Engineer: A tryptophan, the only one in Darcynin 2, sits at the site we are targeting. The target sequence is MNQHAFTVFVHLKAEISWLALSRPERNELTQAKIFPILQEHPNVHHTHFDAEAFCGFVSDIEMFSCDDPRQFYFFFEEFRDSELISKGYFTIVNIFPAYADGYVEYENRLKA

The starting minibinder is GLEFYNEGLKMTKKEKKELKRLVKKARKAVAAANSPDGTPKDYKKRKKKRKALEAFYARVVRRN

Co-folded model of the target and the binder:
């Protein structure tokens, strides 16, 4: 069952202001400013990927999955307005929406 | 990078109970504000509940 088939890959670039923070300062920003947003949107599932070692520009990839695009949209408005983004610690470089195995689901509906 | 899920916050039993209460209120406020019938008052309440949740996390993070 593909309850969370709508998936968005968000590419982030860590800016100098983020790189200048200590680890405790980084933890406070994420845990005090981002955790509340994720708690408010329990249907948006999140997985973080470190990309800096493999990519010359993108430092982090955030994968969000949910049941429909509206759930992501409402979450993402709050995410974009968070201090992490609005104060310039990270820049959103790319946003790639997709459906997990969408073609397989399409073909299965034709067989029904 | 952005490391916010791999470090668990240690919380007391009292703090875990308070978190559940704050999250429940925040989710209710978000649902109301995001409904087709959401009003400016609903959005103000959502912001208030968000700030309470942020303050809770900030206190816990700083204590750890």
């Amino acid at each position: 069952m593909n309850q969370h088939a709508f998936t968005v890959f968000v590419h982030l670039k860590a800016e100098i202001s983020w790189l200048a923070l200590s680890r405790p300062e980084r933890n406070e920003l994420t845990q005090a400013k981002i955790f509340p947003i994720l708690q408010e949107h329990p249907n948006v599932h999140h997985t973080h990927f470190d990309a800096e070692a493999f990519c010359g520009f993108v430092s982090d990839i955030e994968m969000f999955s949910c049941d429909d695009p509206r759930q992501f949209y409402f979450f993402f408005e709050e995410f974009r307005d968070s201090e992490l983004i609005s104060k310039g610690y990270f820049t959103i470089v790319n946003i790639f929406p997709a459906y997990a195995d969408g073609y397989v689901e399409y073909e299965n509906r034709l067989k029904a | 990078g952005l490391e916010f899920y791999n470090e668990g916050l240690k919380m007391t039993k009292k703090e875990k109970k308070e978190l559940k209460r704050l999250v429940k209120k925040a989710r209710k406020a978000v649902a109301a504000a995001n409904s087709p019938d959401g009003t400016p008052k609903d959005y103000k309440k959502r912001k208030k509940k968000r700030k309470a949740l942020e303050a809770f996390y900030a206190r816990v993070v700083r204590r750890n």

How do they meet?

Analyst: The binder's N-terminal loop lies against the target's W18, L84 and F90, while its two helices cover the target's surface around P36, Q39 and E40. All structures and outcomes here are computed, and none is measured. Each variant is compared with the template, the best design so far, and mutations always refer to the binder.

Engineer: What does V23S+V61A do?

Analyst: The modelled interaction gets stronger, making this the template. In helix 1, S23 hydrogen-bonds to the target's Q39, which valine only touched. In helix 2, A61 keeps valine's contacts with the target's E28 and Q31. The hydrogen bond may help, but neither mutation is tested alone.

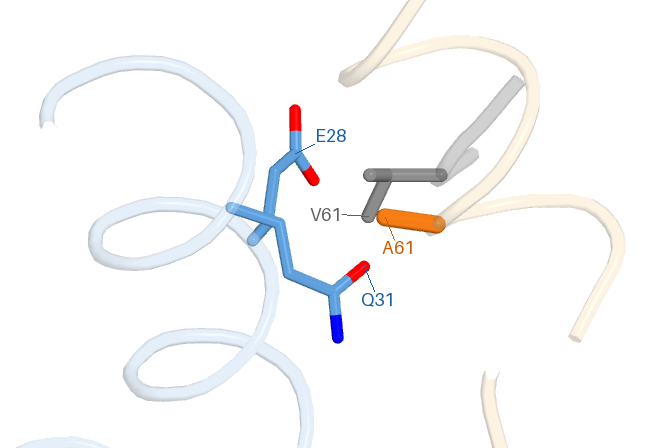
V61A beside the target's E28 and Q31, with the old side chain gray, the new one orange and target residues blue. The close-ups each come from a single predicted structure, whose polar contacts are dashed; the text counts only contacts that most of the models share.

Engineer: And G1S, at the tip of the loop?

Analyst: The prediction hardly moves, so the template stays. Glycine's backbone hydrogen bond to the target's W18 disappears, and serine only brushes the target's H48, D50 and D60.

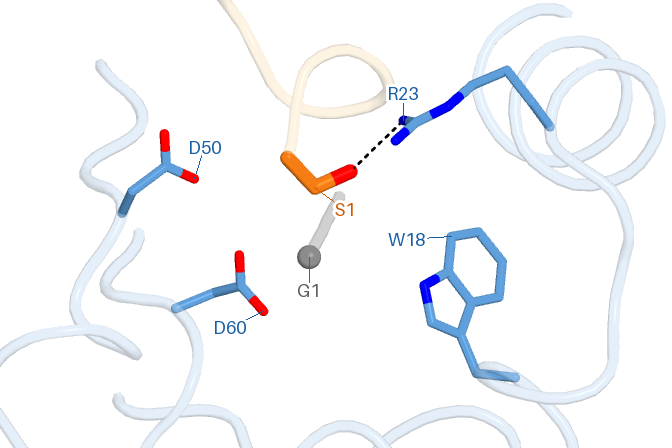
G1S with the target's W18, R23, D50 and D60.

Engineer: How does V30T fare in helix 1?

Analyst: It weakens the modelled interaction. Threonine rests against the target's E40 as valine does, so the local contacts explain little. Elsewhere, the binder's E3 and L19 lose packing against the target's R23 and Q39, respectively.

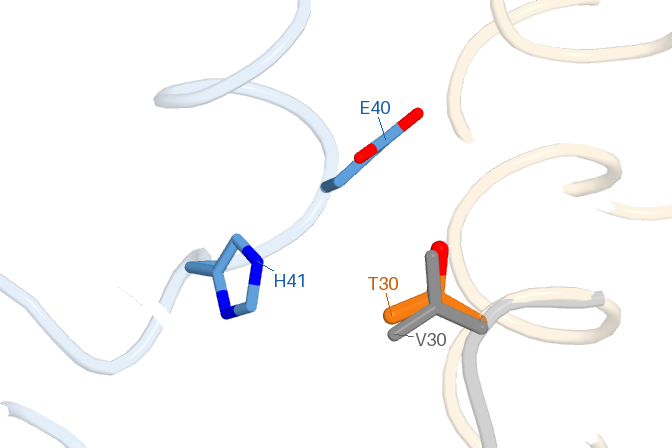
V30T near the target's E40 and H41.

Engineer: What about E3N+R27V+Y43F+R46K?

Analyst: Predicted binding is about unchanged, and the template stands. N3 gives up the salt bridge to the target's R23. V27 loses arginine's hydrogen bonds to the target's Q39 but still touches E40 and P42. K46 preserves the salt bridge to the target's E78, and position 43 has no steady contact either way.

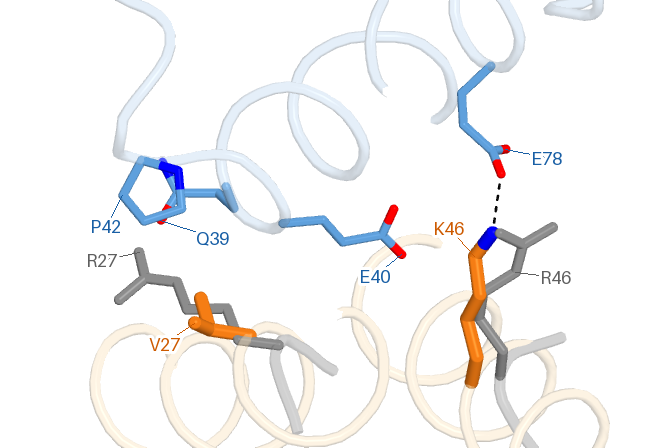
R27V and R46K with the target's Q39, E40, P42 and E78.

Engineer: Suppose helix 2 takes Y57S.

Analyst: The modelled interaction becomes much weaker. Tyrosine's ring lies against the target's Q31, F35, P36 and Q39, a surface that serine scarcely reaches. Losing that broad cover probably accounts for the drop.

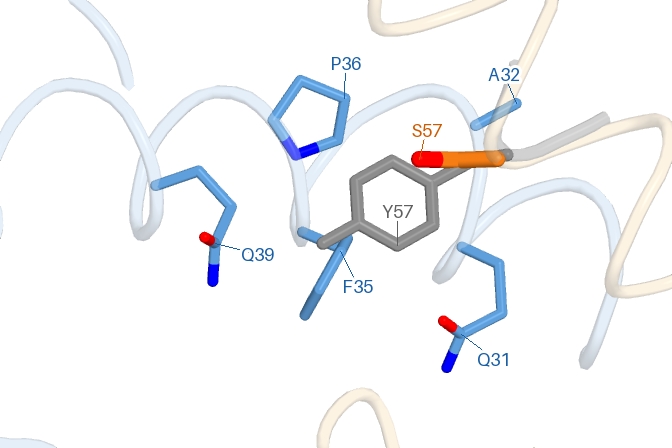
Y57S facing the target's Q31, A32, F35, P36 and Q39.

Engineer: Where does G1E+F4L+A26N+E54Y land?

Analyst: Far weaker in the model, with no reliable placement of the binder. In the template, F4 nestles among target residues including I34 and F35, and E54 pairs with the target's K33. Without a trustworthy pose, the new contacts can't be read or any one mutation blamed.

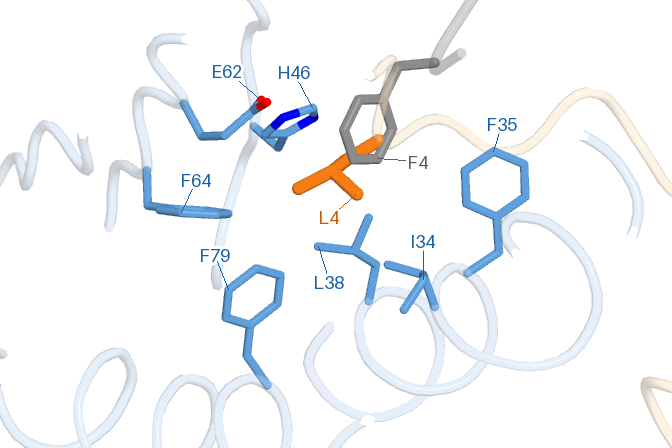
F4L with the target's I34, F35, L38, H46, E62, F64 and F79.

Engineer: And L2F+E3D+F4M+R27K?

Analyst: Predicted binding weakens sharply. F2 keeps the target's L84 and F90 but leaves W18, and its backbone hydrogen bond moves from the target's D60 to H48. D3 loses the salt bridge, M4 retains little of phenylalanine's packing, and K27 touches only the target's P42. The loop seems poorly seated, though the causes can't be separated.

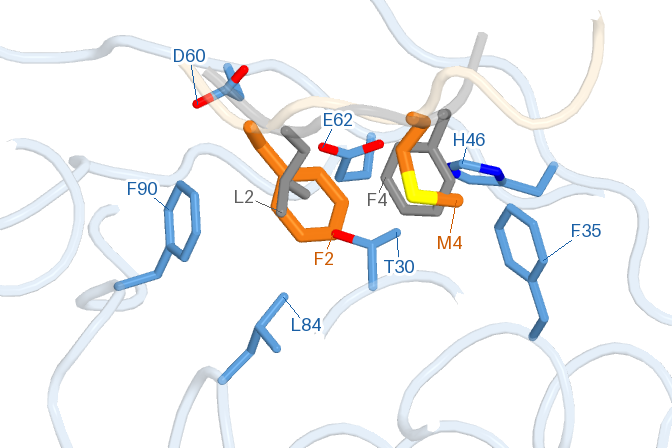
L2F and F4M among the target's T30, F35, H46, D60, E62, L84 and F90.

Engineer: What happens with G1S+F4L+N6M+R46H?

Analyst: The modelled interaction strengthens, and all four are carried forward. S1 hydrogen-bonds to the target's D50. L4 covers less than phenylalanine but touches the target's I34 and E62, with a backbone hydrogen bond to the target's H46. M6 extends asparagine's contact with the target's F35 to L38 and Q39, plausibly suiting that largely nonpolar patch. The binder's new H46 trades the salt bridge with the target's E78 for a hydrogen bond to E40. G1S alone was neutral, so the gain presumably needs at least one of the others.

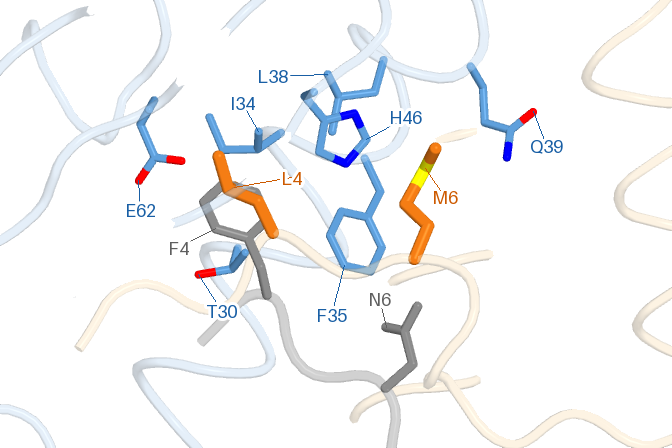
F4L and N6M with the target's T30, I34, F35, L38, Q39, H46 and E62.

Engineer: How does V30T behave on this template?

Analyst: Again the modelled interaction is weaker. T30 now hydrogen-bonds to the target's E40, but the binder's H46 lets go of that glutamate and turns to the target's E78. With two losses for threonine, I infer that a nonpolar side chain fits better here.

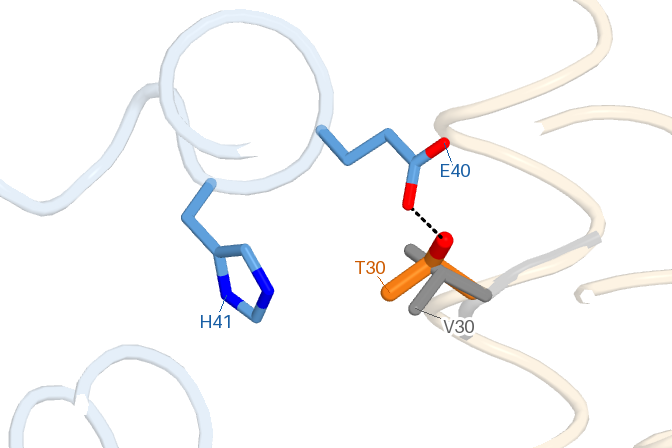
V30T beside the target's E40 and H41.

Engineer: What does L4A give?

Analyst: Weaker predicted binding. Alanine makes no lasting contact where leucine reached the target's I34 and E62. The binder's L2 also loses the target's W18, H48 and L84, suggesting that position 4 helps seat its neighbour.

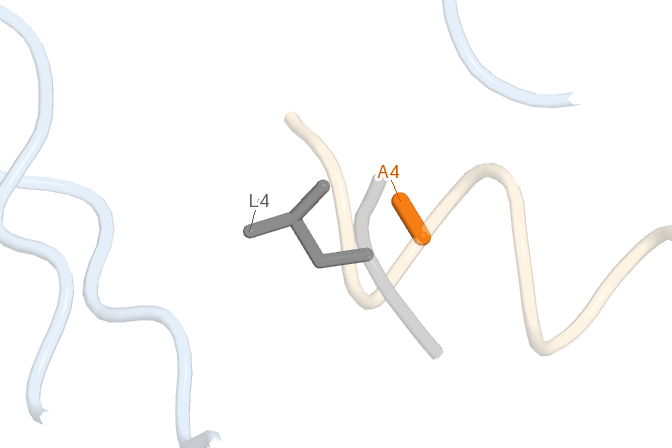
L4A, with the old binder laid onto the new pose and no target residue close enough to draw.

Engineer: And R27H in helix 1?

Analyst: The modelled interaction weakens. Histidine keeps the target's E40 and P42 but loses the hydrogen bonds to Q39, and the binder's A26 and H46 come away from E40. Valine lost those same bonds in a neutral combination, so they may be only part of the reason.

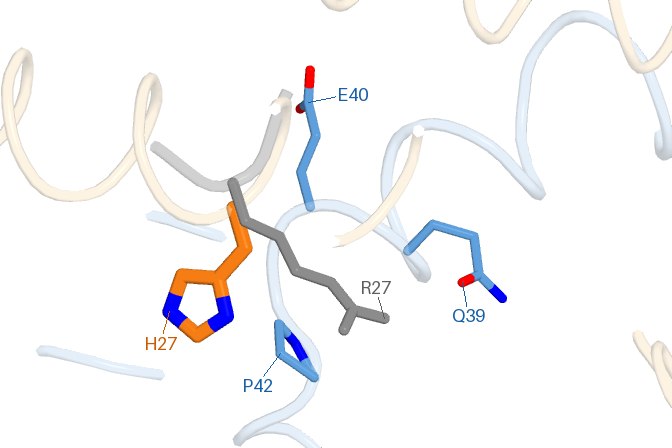
R27H with the target's Q39, E40 and P42.

Engineer: What comes of E3H+V30A+H46K+Y57F?

Analyst: A weaker interaction is predicted. H3 loses the salt bridge to the target's R23, A30 hardly reaches the target's E40, and K46 leaves E40 to pair with E78. F57 keeps the ring's packing but has no hydroxyl for the target's Q39. Any of these could contribute.

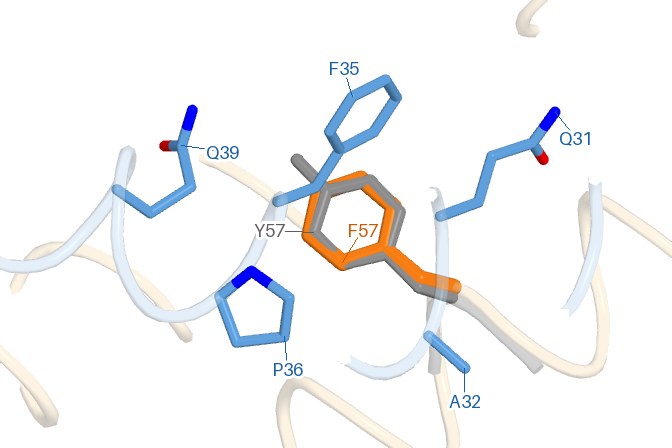
Y57F against the target's Q31, A32, F35, P36 and Q39.

Engineer: How about Y5N, in the loop?

Analyst: The modelled interaction gets stronger, and this becomes the template. Both side chains merely graze the target's F35, so the contacts don't explain the gain.

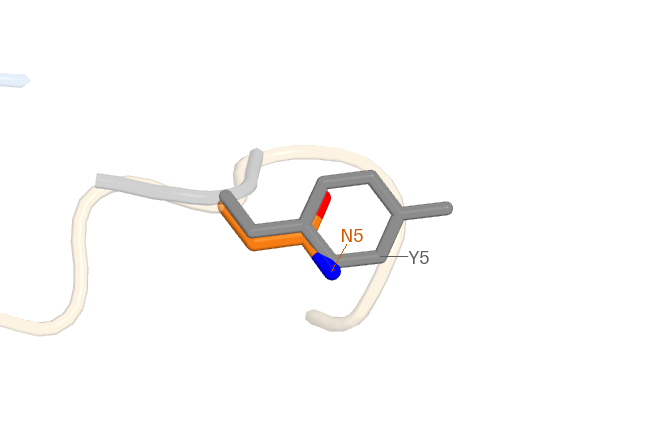
Y5N, with no target residue close enough to draw.

Engineer: What follows from S1G+M6N+S23L+Y57L?

Analyst: Predicted binding gets much weaker. G1 loses serine's hydrogen bonds to the target's D50 and D60, and N6 retreats to the target's F35 alone. L23 touches the target's Q39 without hydrogen-bonding, while L57 loses both F35 and Q39. The thinner grip on that glutamine is a plausible shared cause.

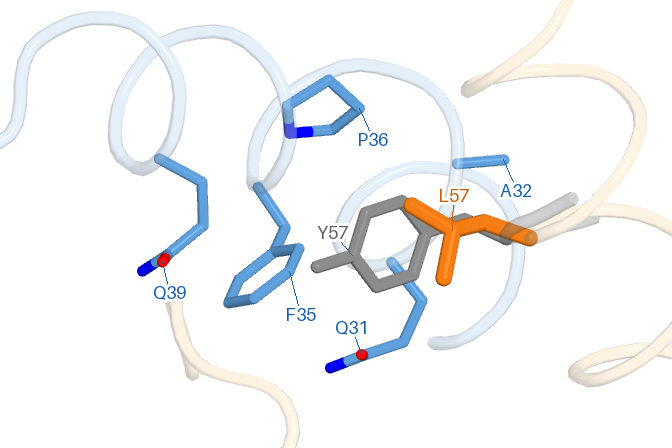
Y57L with the target's Q31, A32, F35, P36 and Q39.

Engineer: And L19F, in helix 1?

Analyst: In the model, the interaction weakens. Phenylalanine presses against the target's Q39, which leucine only skims, but the binder's R27 loses its packing and hydrogen bond to that side chain. The ring may crowd out a better partner.

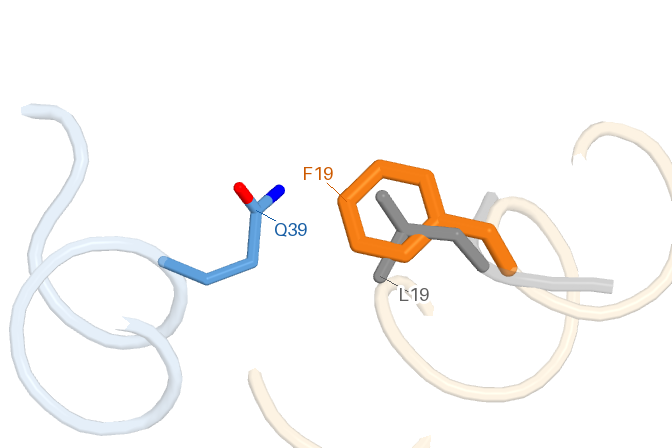
L19F beside the target's Q39.

Engineer: What is the result of E3V+A26S+Y57R+A58H?

Analyst: A far weaker modelled interaction, despite added contacts. V3 reaches the target's F90, S26 hydrogen-bonds to the target's E40, and H58 meets the target's A32. R57 replaces the aromatic ring while hydrogen-bonding to the target's Q31 and Q39. Meanwhile the binder's L2 loses the target's W18, H48 and L84, which may outweigh those additions.

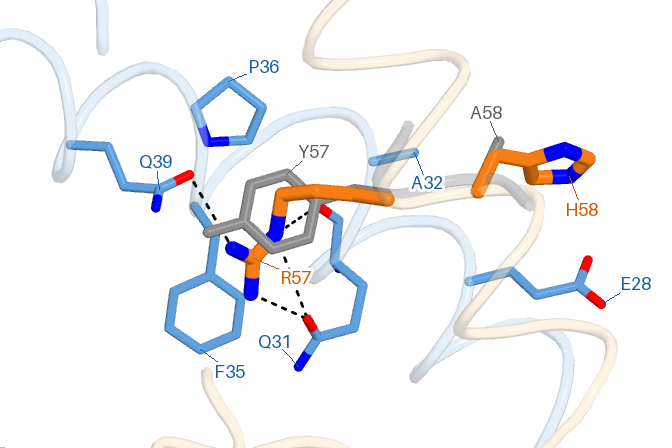
Y57R and A58H with the target's E28, Q31, A32, F35, P36 and Q39.

Engineer: What if the loop takes L4K?

Analyst: Predicted binding is weaker. Lysine finds no steady partner, not even the target's E62, and the binder's L2 loses the target's L84. A charged tip seems ill-suited to leucine's place against the target's I34.

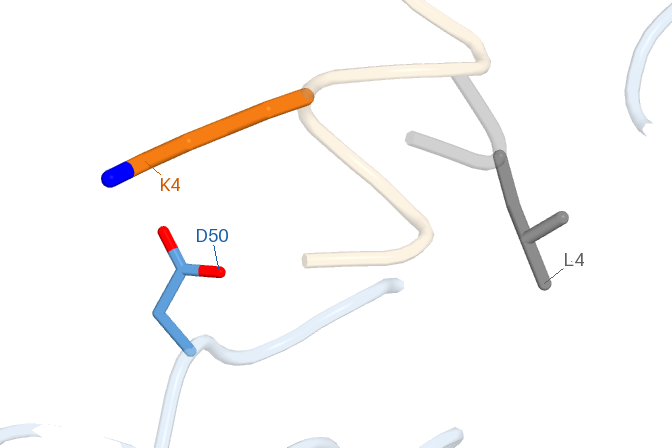
L4K near the target's D50, with the old binder laid onto the new pose.

Engineer: And L19S+R27V+R50N+E54M?

Analyst: The modelled interaction weakens greatly. S19 stays marginal, and V27 drops the target's Q39. N50 hydrogen-bonds to the target's E40 but forfeits arginine's salt bridges to E40 and E78. M54 gains the target's I37 and loses the salt bridge to K33. Since R27V was tolerated in another combination, I suspect the lost charge pairs, though nothing isolates them.

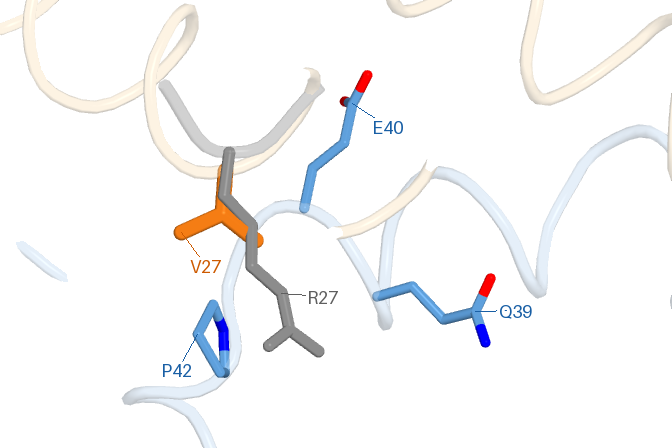
R27V with the target's Q39, E40 and P42.

Engineer: What does L19M do?

Analyst: The prediction is essentially unchanged, so leucine stays. Both side chains only skim the target's Q39, and flexible methionine perhaps avoids the crowding suspected for phenylalanine.

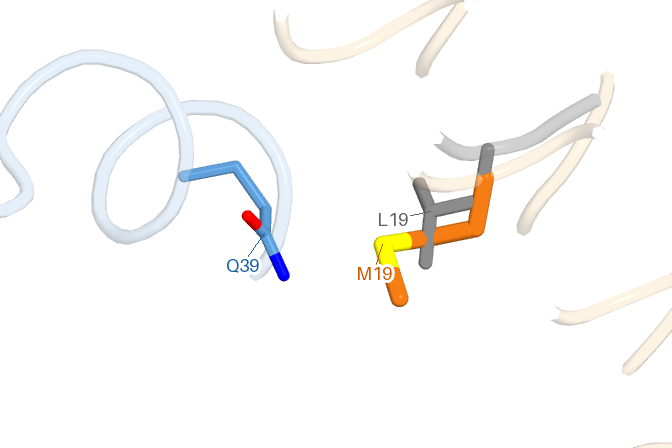
L19M near the target's Q39.

Engineer: Which design is best overall?

Analyst: The one carrying G1S+F4L+Y5N+N6M+V23S+R46H+V61A. Its modelled interaction is far stronger than the starting design's, and its interface is confidently predicted. Its sequence is SLELNMEGLKMTKKEKKELKRLSKKARKAVAAANSPDGTPKDYKKHKKKRKALEAFYARVARRN

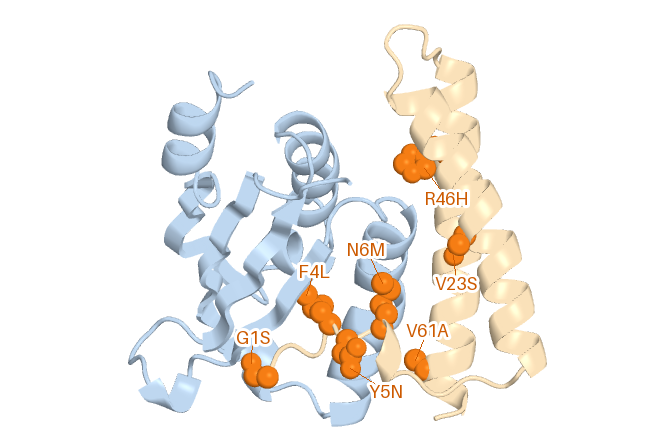
The final complex, with the target pale blue, the binder pale orange and side chains that differ from the start as orange spheres.

Engineer: So what does this target want from a binder?

Analyst: The predictions favor a loop seated by nonpolar side chains: L2 against the target's W18, L84 and F90, L4 against I34, and M6 across F35 and L38. At the loop's tip, S1 hydrogen-bonds to the target's D50 and D60. Asparagine is preferred to tyrosine at position 5, for unclear reasons.

On the helices, they favor Y57, with its ring over the target's F35 and P36 and its hydroxyl toward Q39. The binder's S23 and R27 also hydrogen-bond to that glutamine, and its V30, H46 and R50 surround the target's E40. The binder's R50, E54 and R62 pair with the target's E78, K33 and E28, respectively, although none is tested alone.

The predictions argue against alanine or lysine at position 4, phenylalanine at 19, histidine at 27, threonine at 30 and serine at 57. They also disfavor adding a contact at the expense of one a neighbouring residue already makes.